A nanobody against a putative uridine kinase from fission yeast

An arginine stands among the leucines of one helix in putative uridine kinase C227.14 of Schizosaccharomyces pombe, placing a positive charge beside a nonpolar surface. This protein was the target for a series of nanobody mutants, each compared with its parent, the best design up to that point. Every structure and every effect on binding was computed rather than measured.

Target sequence: MALQVDAPDVSSYDELYNRAVELLKHQQRVLIGLAGGPGSGKSTLCAILAKAWNERFGSEIVKIIPMDGFHYSLEELDRFDNPEKARALRGAEWTFDADLFYSLVRLMKKITDRELYAPSFDHAIGDPVVDDICVEPKNRILIFEGNYLLLNKPPWSDACKLYDIKAYLPVEHSVARARVAHRHLVSGLCATEEEAIERTDRNDMINLTFVEKNMVTPDIVLQQLRLKTVKTSSL

Starting nanobody: QWQLVESGGGLVQAGGSLRLSCTASGFTFSRYYMGWYRQTAGNEREWVAFITWGGKTTYADSVKGRFTISRDNAKNTVYLQMNSLKPEDTAVYYCAKIYESGSFDYWGQGTPVTVSS

Predicted structure:
């Protein structure tokens, strides 16, 4: 059974693209801050958009920079006042190095004519990988994506002043809860469905609510992805 | 208060070498891109080299293959090894902490380099 995005109304995605392309007429680099809480599907959407836009341009004009690479490392969390709490609540806003993130956004906005690097996150080891993402001059559209990109709290809010376009991907809480719990189970983070749901409620759903209550106004609200099962009449 | 102090400049003949140093204090050195810039009289400062917090390096085309930027995080020091110097490398050289408060907010006195022909 193949899954496809149900996208009969892609006007918000086209709006995002058209705004970015218009800005490219006047500046070398366009920064997009694309926020969505846990379970919103922002990473999947960004990958789909980047692939489609790069194909339209015939080059890697889009580079995605996930906020995941800006997690404090497990070693750094172990130096917090309460390391057990820090590890248990990893994914909360305060478990990310927001100052480093803001510094990188400033750098990539300002310097467009040479290679720069951003950290990534290796899910197999559960930690950031320094200098893993290479941003080149040909990457004229940078999509930063993460939970807290539009958070109305310094330094996240200072980074918002640097994005050319602020985009938000909302999600219904019941959908987010189901998606995140499933991900915890499939990834092996949790052994049972009950454990996955409890972890989701204790951590991810709290983080989703925090984002929703404390964000700056986006320029574009994106339509949610709809995964549809391809059902054929031959079934 | 953070501070950057450049040293190692001087007079050298074309084809010669110099090693510049920049010692940092008052901030967590290892978490920042560090860079070298240079300036001739009456011109804007031009970028020479960057080094990331993880040690990856990037150079201006005019110095690539001749200059090497490096860092010693234990000594809070960034270096610029300048080889095969040319008269057009004559400038005042500045180091910079690139990421905080704007990359050009603070410049020390720099270290002058003169390359005679």
């Amino acid at each position: 059974m193949a899954l496809q995005v149900d996208a009969p109304d892609v006007s918000s995605y086209d709006e995002l693209y058209n705004r970015a392309v218009e800005l490219l007429k006047h500046q070398q680099r366009v920064l997009i801050g694309l926020a969505g809480g846990p379970g919103s599907g922002k990473s999947t959407l960004c990958a789909i958009l980047a692939k489609a836009w790069n194909e339209r341009f015939g080059s890697e004009i889009v580079k995605i920079i996930p906020m995941d690479g800006f997690h404090y490392s497990l070693e750094e969390l172990d130096r917090f006042d309460n390391p057990e709490k820090a590890r248990a609540l990893r994914g909360a806003e305060w478990t990310f190095d927001a100052d480093l993130f803001y510094s990188l956004v400033r750098l990539m906005k300002k310097i467009t004519d040479r290679e720069l690097y951003a950290p990534s996150f290796d899910h197999a080891i559960g930690d950031p990988v320094v200098d893993d993402i290479c941003v080149e001059p040909k990457n004229r559209i940078l999509i930063f994506e993460g939970n807290y990109l539009l958070l109305n709290k310094p330094p996240w809010s200072d980074a918002c002043k640097l994005y050319d376009i602020k985009a938000y991907l909302p999600v219904e809480h019941s959908v987010a809860r189901a998606r995140v719990a499933h991900r915890h189970l499939v990834s092996g983070l949790c052994a049972t469905e009950e454990e996955a749901i409890e972890r989701t409620d204790r951590n991810d759903m709290i983080n989703l609510t925090f984002v929703e209550k404390n964000m700056v106004t986006p320029d574009i609200v994106l339509q949610q992805l709809r995964l549809k099962t391809v059902k054929t009449s031959s079934l | 208060q953070w501070q950057l102090v450049e040293s190692g400049g001087g007079l050298v003949q074309a084809g010669g070498s110099l090693r510049l140093s920049c010692t940092a204090s008052g901030f967590t050195f290892s978490r920042y891109y560090m860079g070298w810039y240079r300036q001739t009289a009456g011109n804007e400062r031009e970028w020479v080299a960057f080094i990331t917090w993880g040690g990856k390096t990037t150079y201006a085309d005019s110095v690539k293959g001749r200059f090497t930027i490096s860092r010693d995080n234990a000594k809070n020091t960034v270096y610029l090894q300048m080889n095969s110097l040319k008269p057009e490398d004559t400038a005042v050289y500045y180091c910079a902490k690139i990421y905080e408060s704007g990359s050009f907010d603070y410049w020390g006195q720099g270290t002058p380099v003169t390359v005679s022909s």

Residues are numbered sequentially along each chain, without an antibody numbering scheme. The starting nanobody could not be placed on the target with confidence.

The first mutant, E100→Y with S101→E in CDR3, left predicted binding essentially unchanged. In its model, E101 formed a salt bridge with target K110 and a backbone hydrogen bond with target R106, which Y100 only grazed. These contacts brought no evident advantage, and the parent stayed.

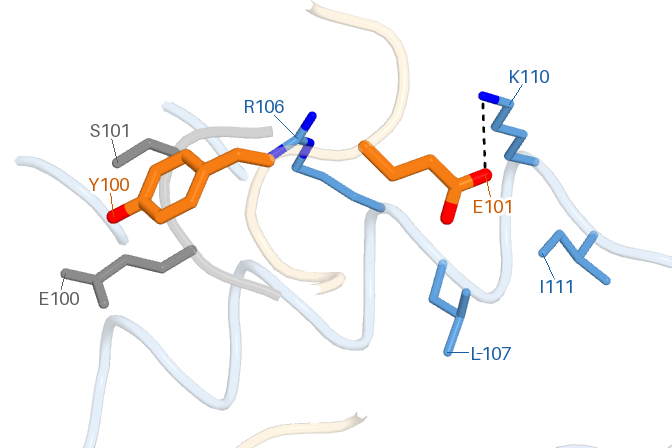
E100→Y and S101→E near target R106, L107, K110 and I111, with the parent laid onto the new pose, old side chains gray, new ones orange and target residues blue. Dashes in these pictures mark polar contacts in a single prediction; a bond that most other predictions lack is treated as absent in the text.

Y33→E in CDR1 with T52→H in CDR2 was predicted to weaken binding. Neither parent nor mutant had a reliable pose, so contacts could not explain the loss.

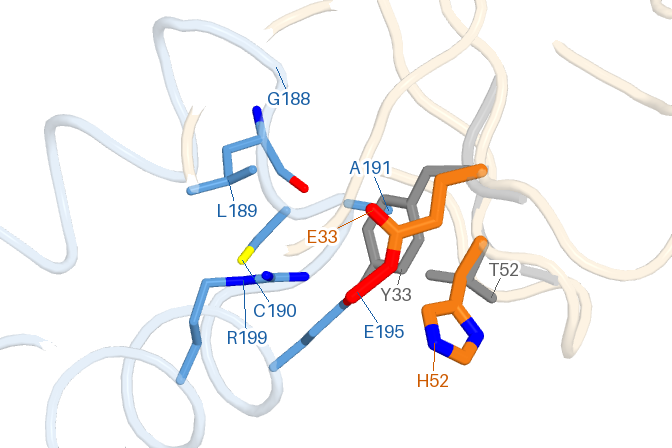
Y33→E and T52→H near target L189, C190, E195 and R199, with the parent laid onto the new pose.

T58→Q in CDR2 with Y106→H in CDR3 scored about level with the parent. The binding mode remained uncertain, and neither edit was kept.

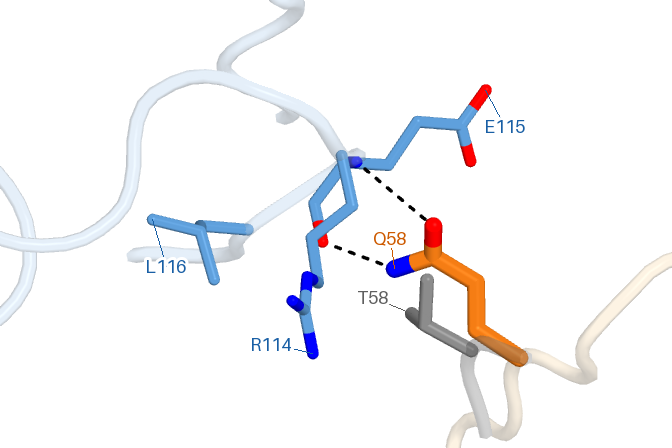
T58→Q beside target R114, E115 and L116.

Combining Y99→D, E100→Y and S101→E made little difference to predicted binding. This more acidic CDR3 found no convincing position and was set aside.

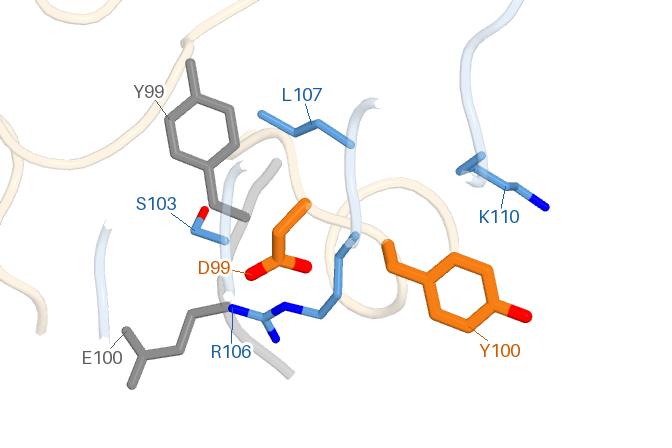
Y99→D and E100→Y near target S103, R106, L107 and K110.

Y99→P with S103→D, both in the binder's CDR3, was expected to enhance affinity greatly. A defined pose appeared, with P99 resting against target R106 and L107, and D103 forming salt bridges to target R106 and K110. Proline may have stiffened the loop while aspartate complemented the basic helix, though their contributions were not separated. This mutant became the parent.

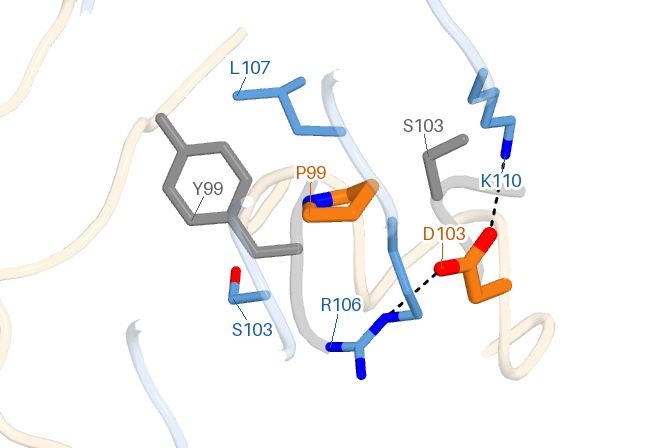
Binder edits Y99→P and S103→D beside target S103, R106, L107 and K110.

The mutant carrying Y32→S, I98→V, E100→W and D103→L scored far below that parent. Replacing the two acids removed their salt bridges to target R106 and K110, and S32 lost the tyrosine's packing against target L100 and S103. V98, like the isoleucine, made only glancing contact. W100 lay against target K110, apparently a poor exchange for the lost interactions.

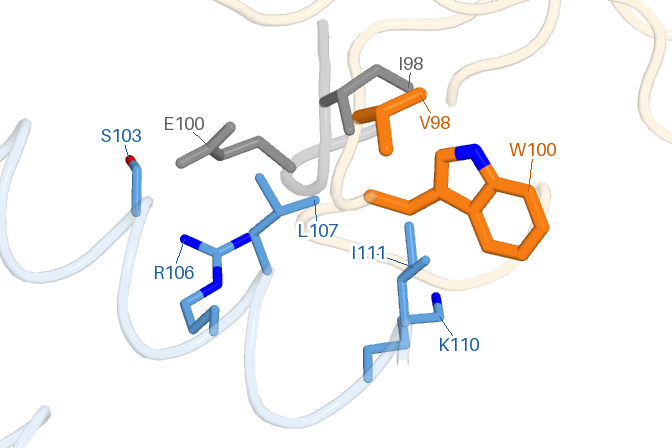
E100→W and I98→V near target R106, L107, K110 and I111.

With E100→Y, S101→E and D103→S, predicted binding was weaker. E101 took up a salt bridge to target R106, but those from binder positions 100 and 103 disappeared, and P99 slipped off target L107. One relocated acid seemed unable to replace the pair, and the parent was retained.

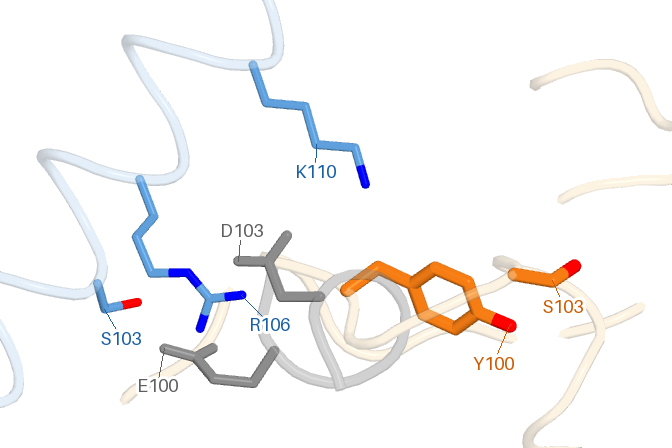
E100→Y and D103→S near target S103, R106 and K110.

S30→R, T58→I, K97→A, S101→P and Y106→H together improved predicted binding. R30 paired with target D97, where serine had made no lasting contact, and neighboring R31 traded target E76 for D99. I58 lay against target E115 and Y117, whereas threonine had touched R114. The other edited residues stayed clear of the target, and binder D103 lost its bridge to R106. Charge pairing in CDR1 and nonpolar packing in CDR2 plausibly supplied the gain, and all five edits were carried forward.

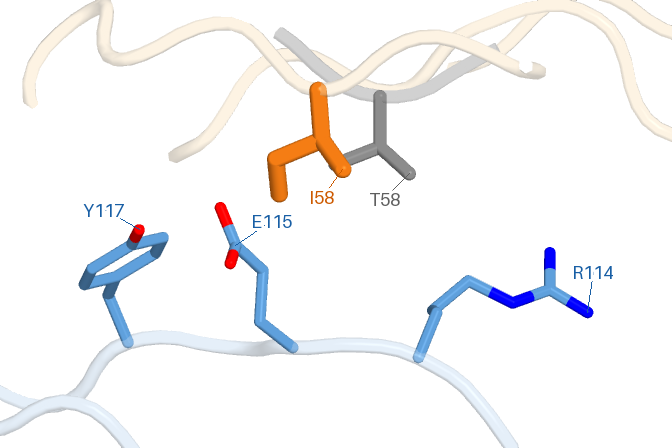
T58→I beside target R114, E115 and Y117.

The next mutant, with W53→F, I58→Q, G102→D, D103→N and F104→Y, scored slightly above the parent and replaced it. F53 covered target L100 and L104 as tryptophan had, suggesting that the smaller ring sufficed. Q58 exchanged packing for a hydrogen bond to the backbone of target E115. N103 gained a hydrogen bond to target R106 as position 102 lost one, and Y104 made no stable contact. Binder F50 and T52 lost some packing, perhaps limiting the gain.

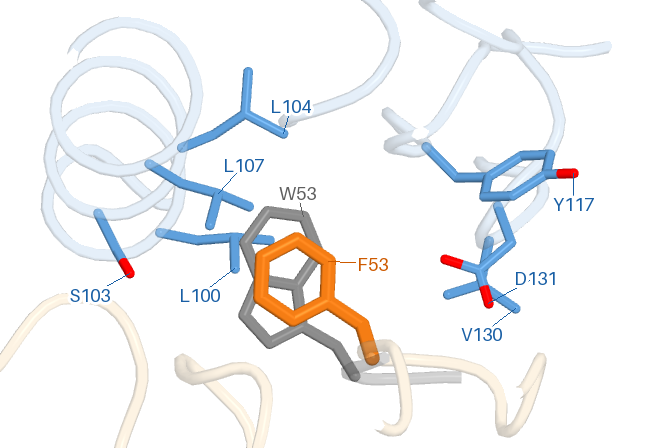
W53→F among target L100, L104, L107, Y117 and D131.

G54→Y, I98→F and N103→E were expected to reduce affinity sharply. Y54 reached target L100, V130 and D131 but gave up glycine's backbone hydrogen bond to D131. F98 kept contact with target I111 but not L107, and E103 lost the hydrogen bond to target R106 despite its complementary charge. The CDR1 arginines also lost bridges to target E76 and D97, so the added bulk may have shifted the binder. The edits were dropped.

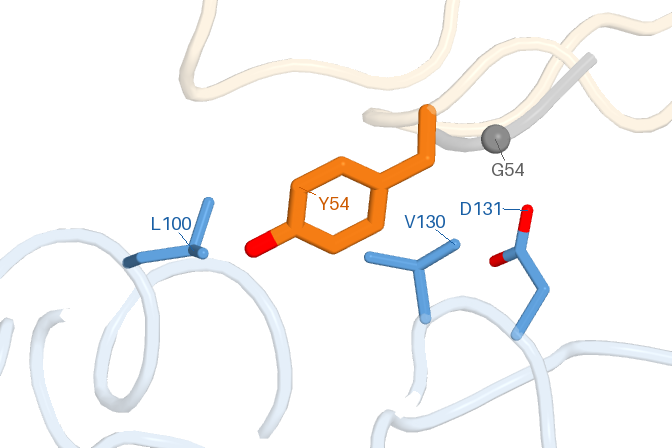
G54→Y beside target L100, V130 and D131.

With Q58→H, D102→G and N103→D, predicted binding was slightly reduced, and the parent stood. H58 leaned on target E115 without glutamine's hydrogen bond, D103 lost asparagine's bond to target R106, and G102 only brushed that arginine. The missing bonds could account for the small decline.

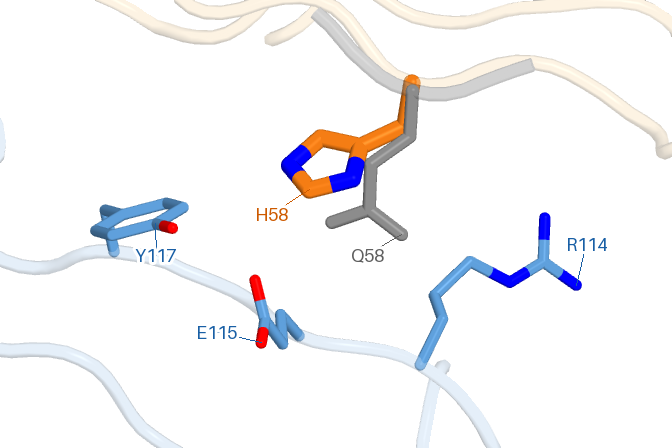
Q58→H beside target R114, E115 and Y117.

Q58→I with D102→G was predicted to strengthen binding, giving a new parent. I58 again packed against target E115 and Y117. Binder F50 regained target I111, and T52 regained target Y117 and D131, although G54 lost its bond to D131. Position 102 made no lasting contact either way, which pointed to isoleucine as the likelier cause without excluding an effect of glycine on the loop.

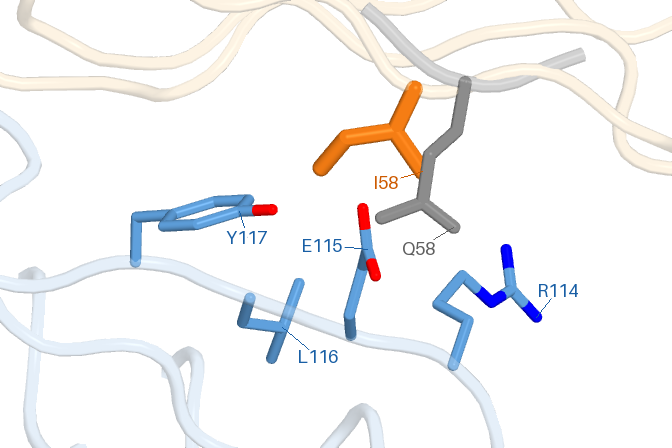
Q58→I beside target R114, E115, L116 and Y117.

F53→N with K56→Y, both in CDR2, scored far below the parent. The small, polar N53 scarcely reached target L100 and L104, and binder F50 and I98 came away from target I111. Y56 preserved lysine's packing on target Y117 and D131 and added a hydrogen bond to Y117, so uncovering the leucines seemed the more probable cause.

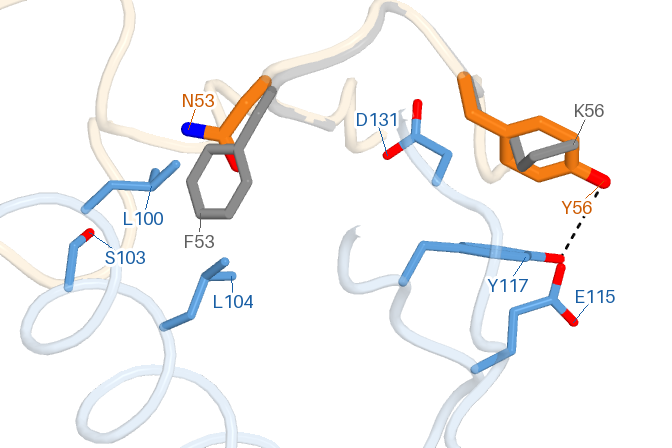
F53→N and K56→Y near target L100, L104, Y117 and D131.

R30→K with Y33→F, both in CDR1, made predicted binding much weaker. K30 lost arginine's salt bridges to target E76 and D97 and sat near the like charge of target R79. F33 still packed against target L107 and L116 but lacked the hydroxyl that had bonded to the backbone of Y117. Binder R31 lost contacts too. Both edits were conservative, yet each removed a hydrogen-bonding group, and either could have been responsible.

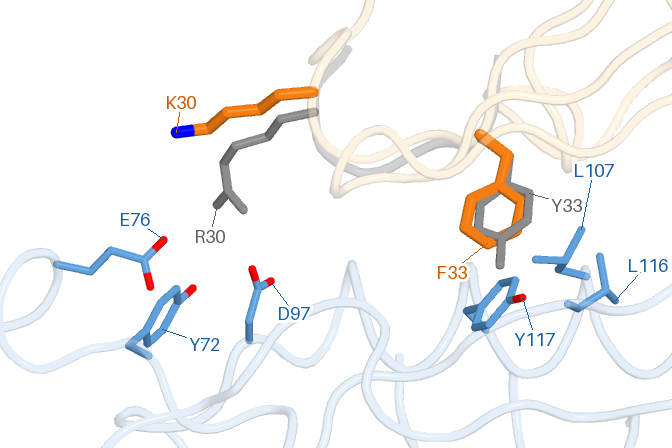
R30→K and Y33→F near target E76, D97, L107, L116 and Y117.

The best design overall was therefore the parent produced by Q58→I and D102→G. It scored far above the starting nanobody and had a confidently modelled interface. Its net edits were S30→R, W53→F, T58→I, K97→A, Y99→P, S101→P, S103→N, F104→Y and Y106→H.

Final nanobody: QWQLVESGGGLVQAGGSLRLSCTASGFTFRRYYMGWYRQTAGNEREWVAFITFGGKTIYADSVKGRFTISRDNAKNTVYLQMNSLKPEDTAVYYCAAIPEPGNYDHWGQGTPVTVSS

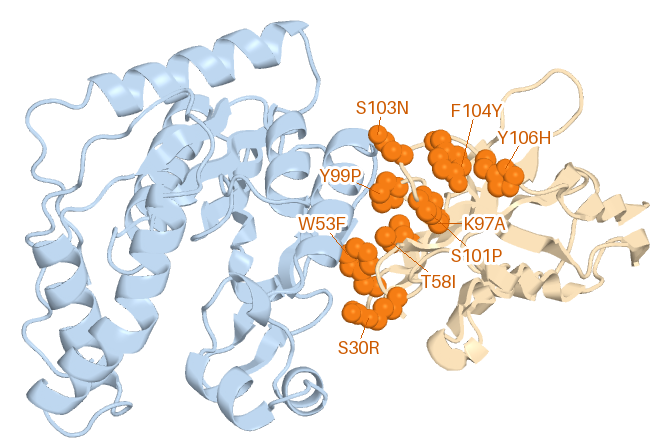
The final complex, with the target pale blue, the binder pale orange and side chains that differ from the start as orange spheres.

The predictions favored a binder that covered the target's nonpolar center and matched the charges on either side. At the center, this meant an aromatic ring at binder position 53 over target L100 and L104, and tyrosine at 33 against target L107 and L116, its hydroxyl bonded to the backbone of Y117. Binder F50 and I98 covered target I111, while T52, K56 and isoleucine at 58 gathered around target Y117. Arginines at binder positions 30 and 31 suited the target's acidic E76, D97 and D99. Opposite target R106 and K110, the favored CDR3 carried proline at 99, glutamate at 100 and a short polar residue, asparagine or aspartate, at 103.

The predictions disfavored mutants that stripped the acids from CDR3, put a small polar residue at 53, added rings at 54 and 98, or gave up the guanidinium of R30 and the hydroxyl of Y33. Because these edits came in groups, the warnings apply more firmly to the combinations than to any single position.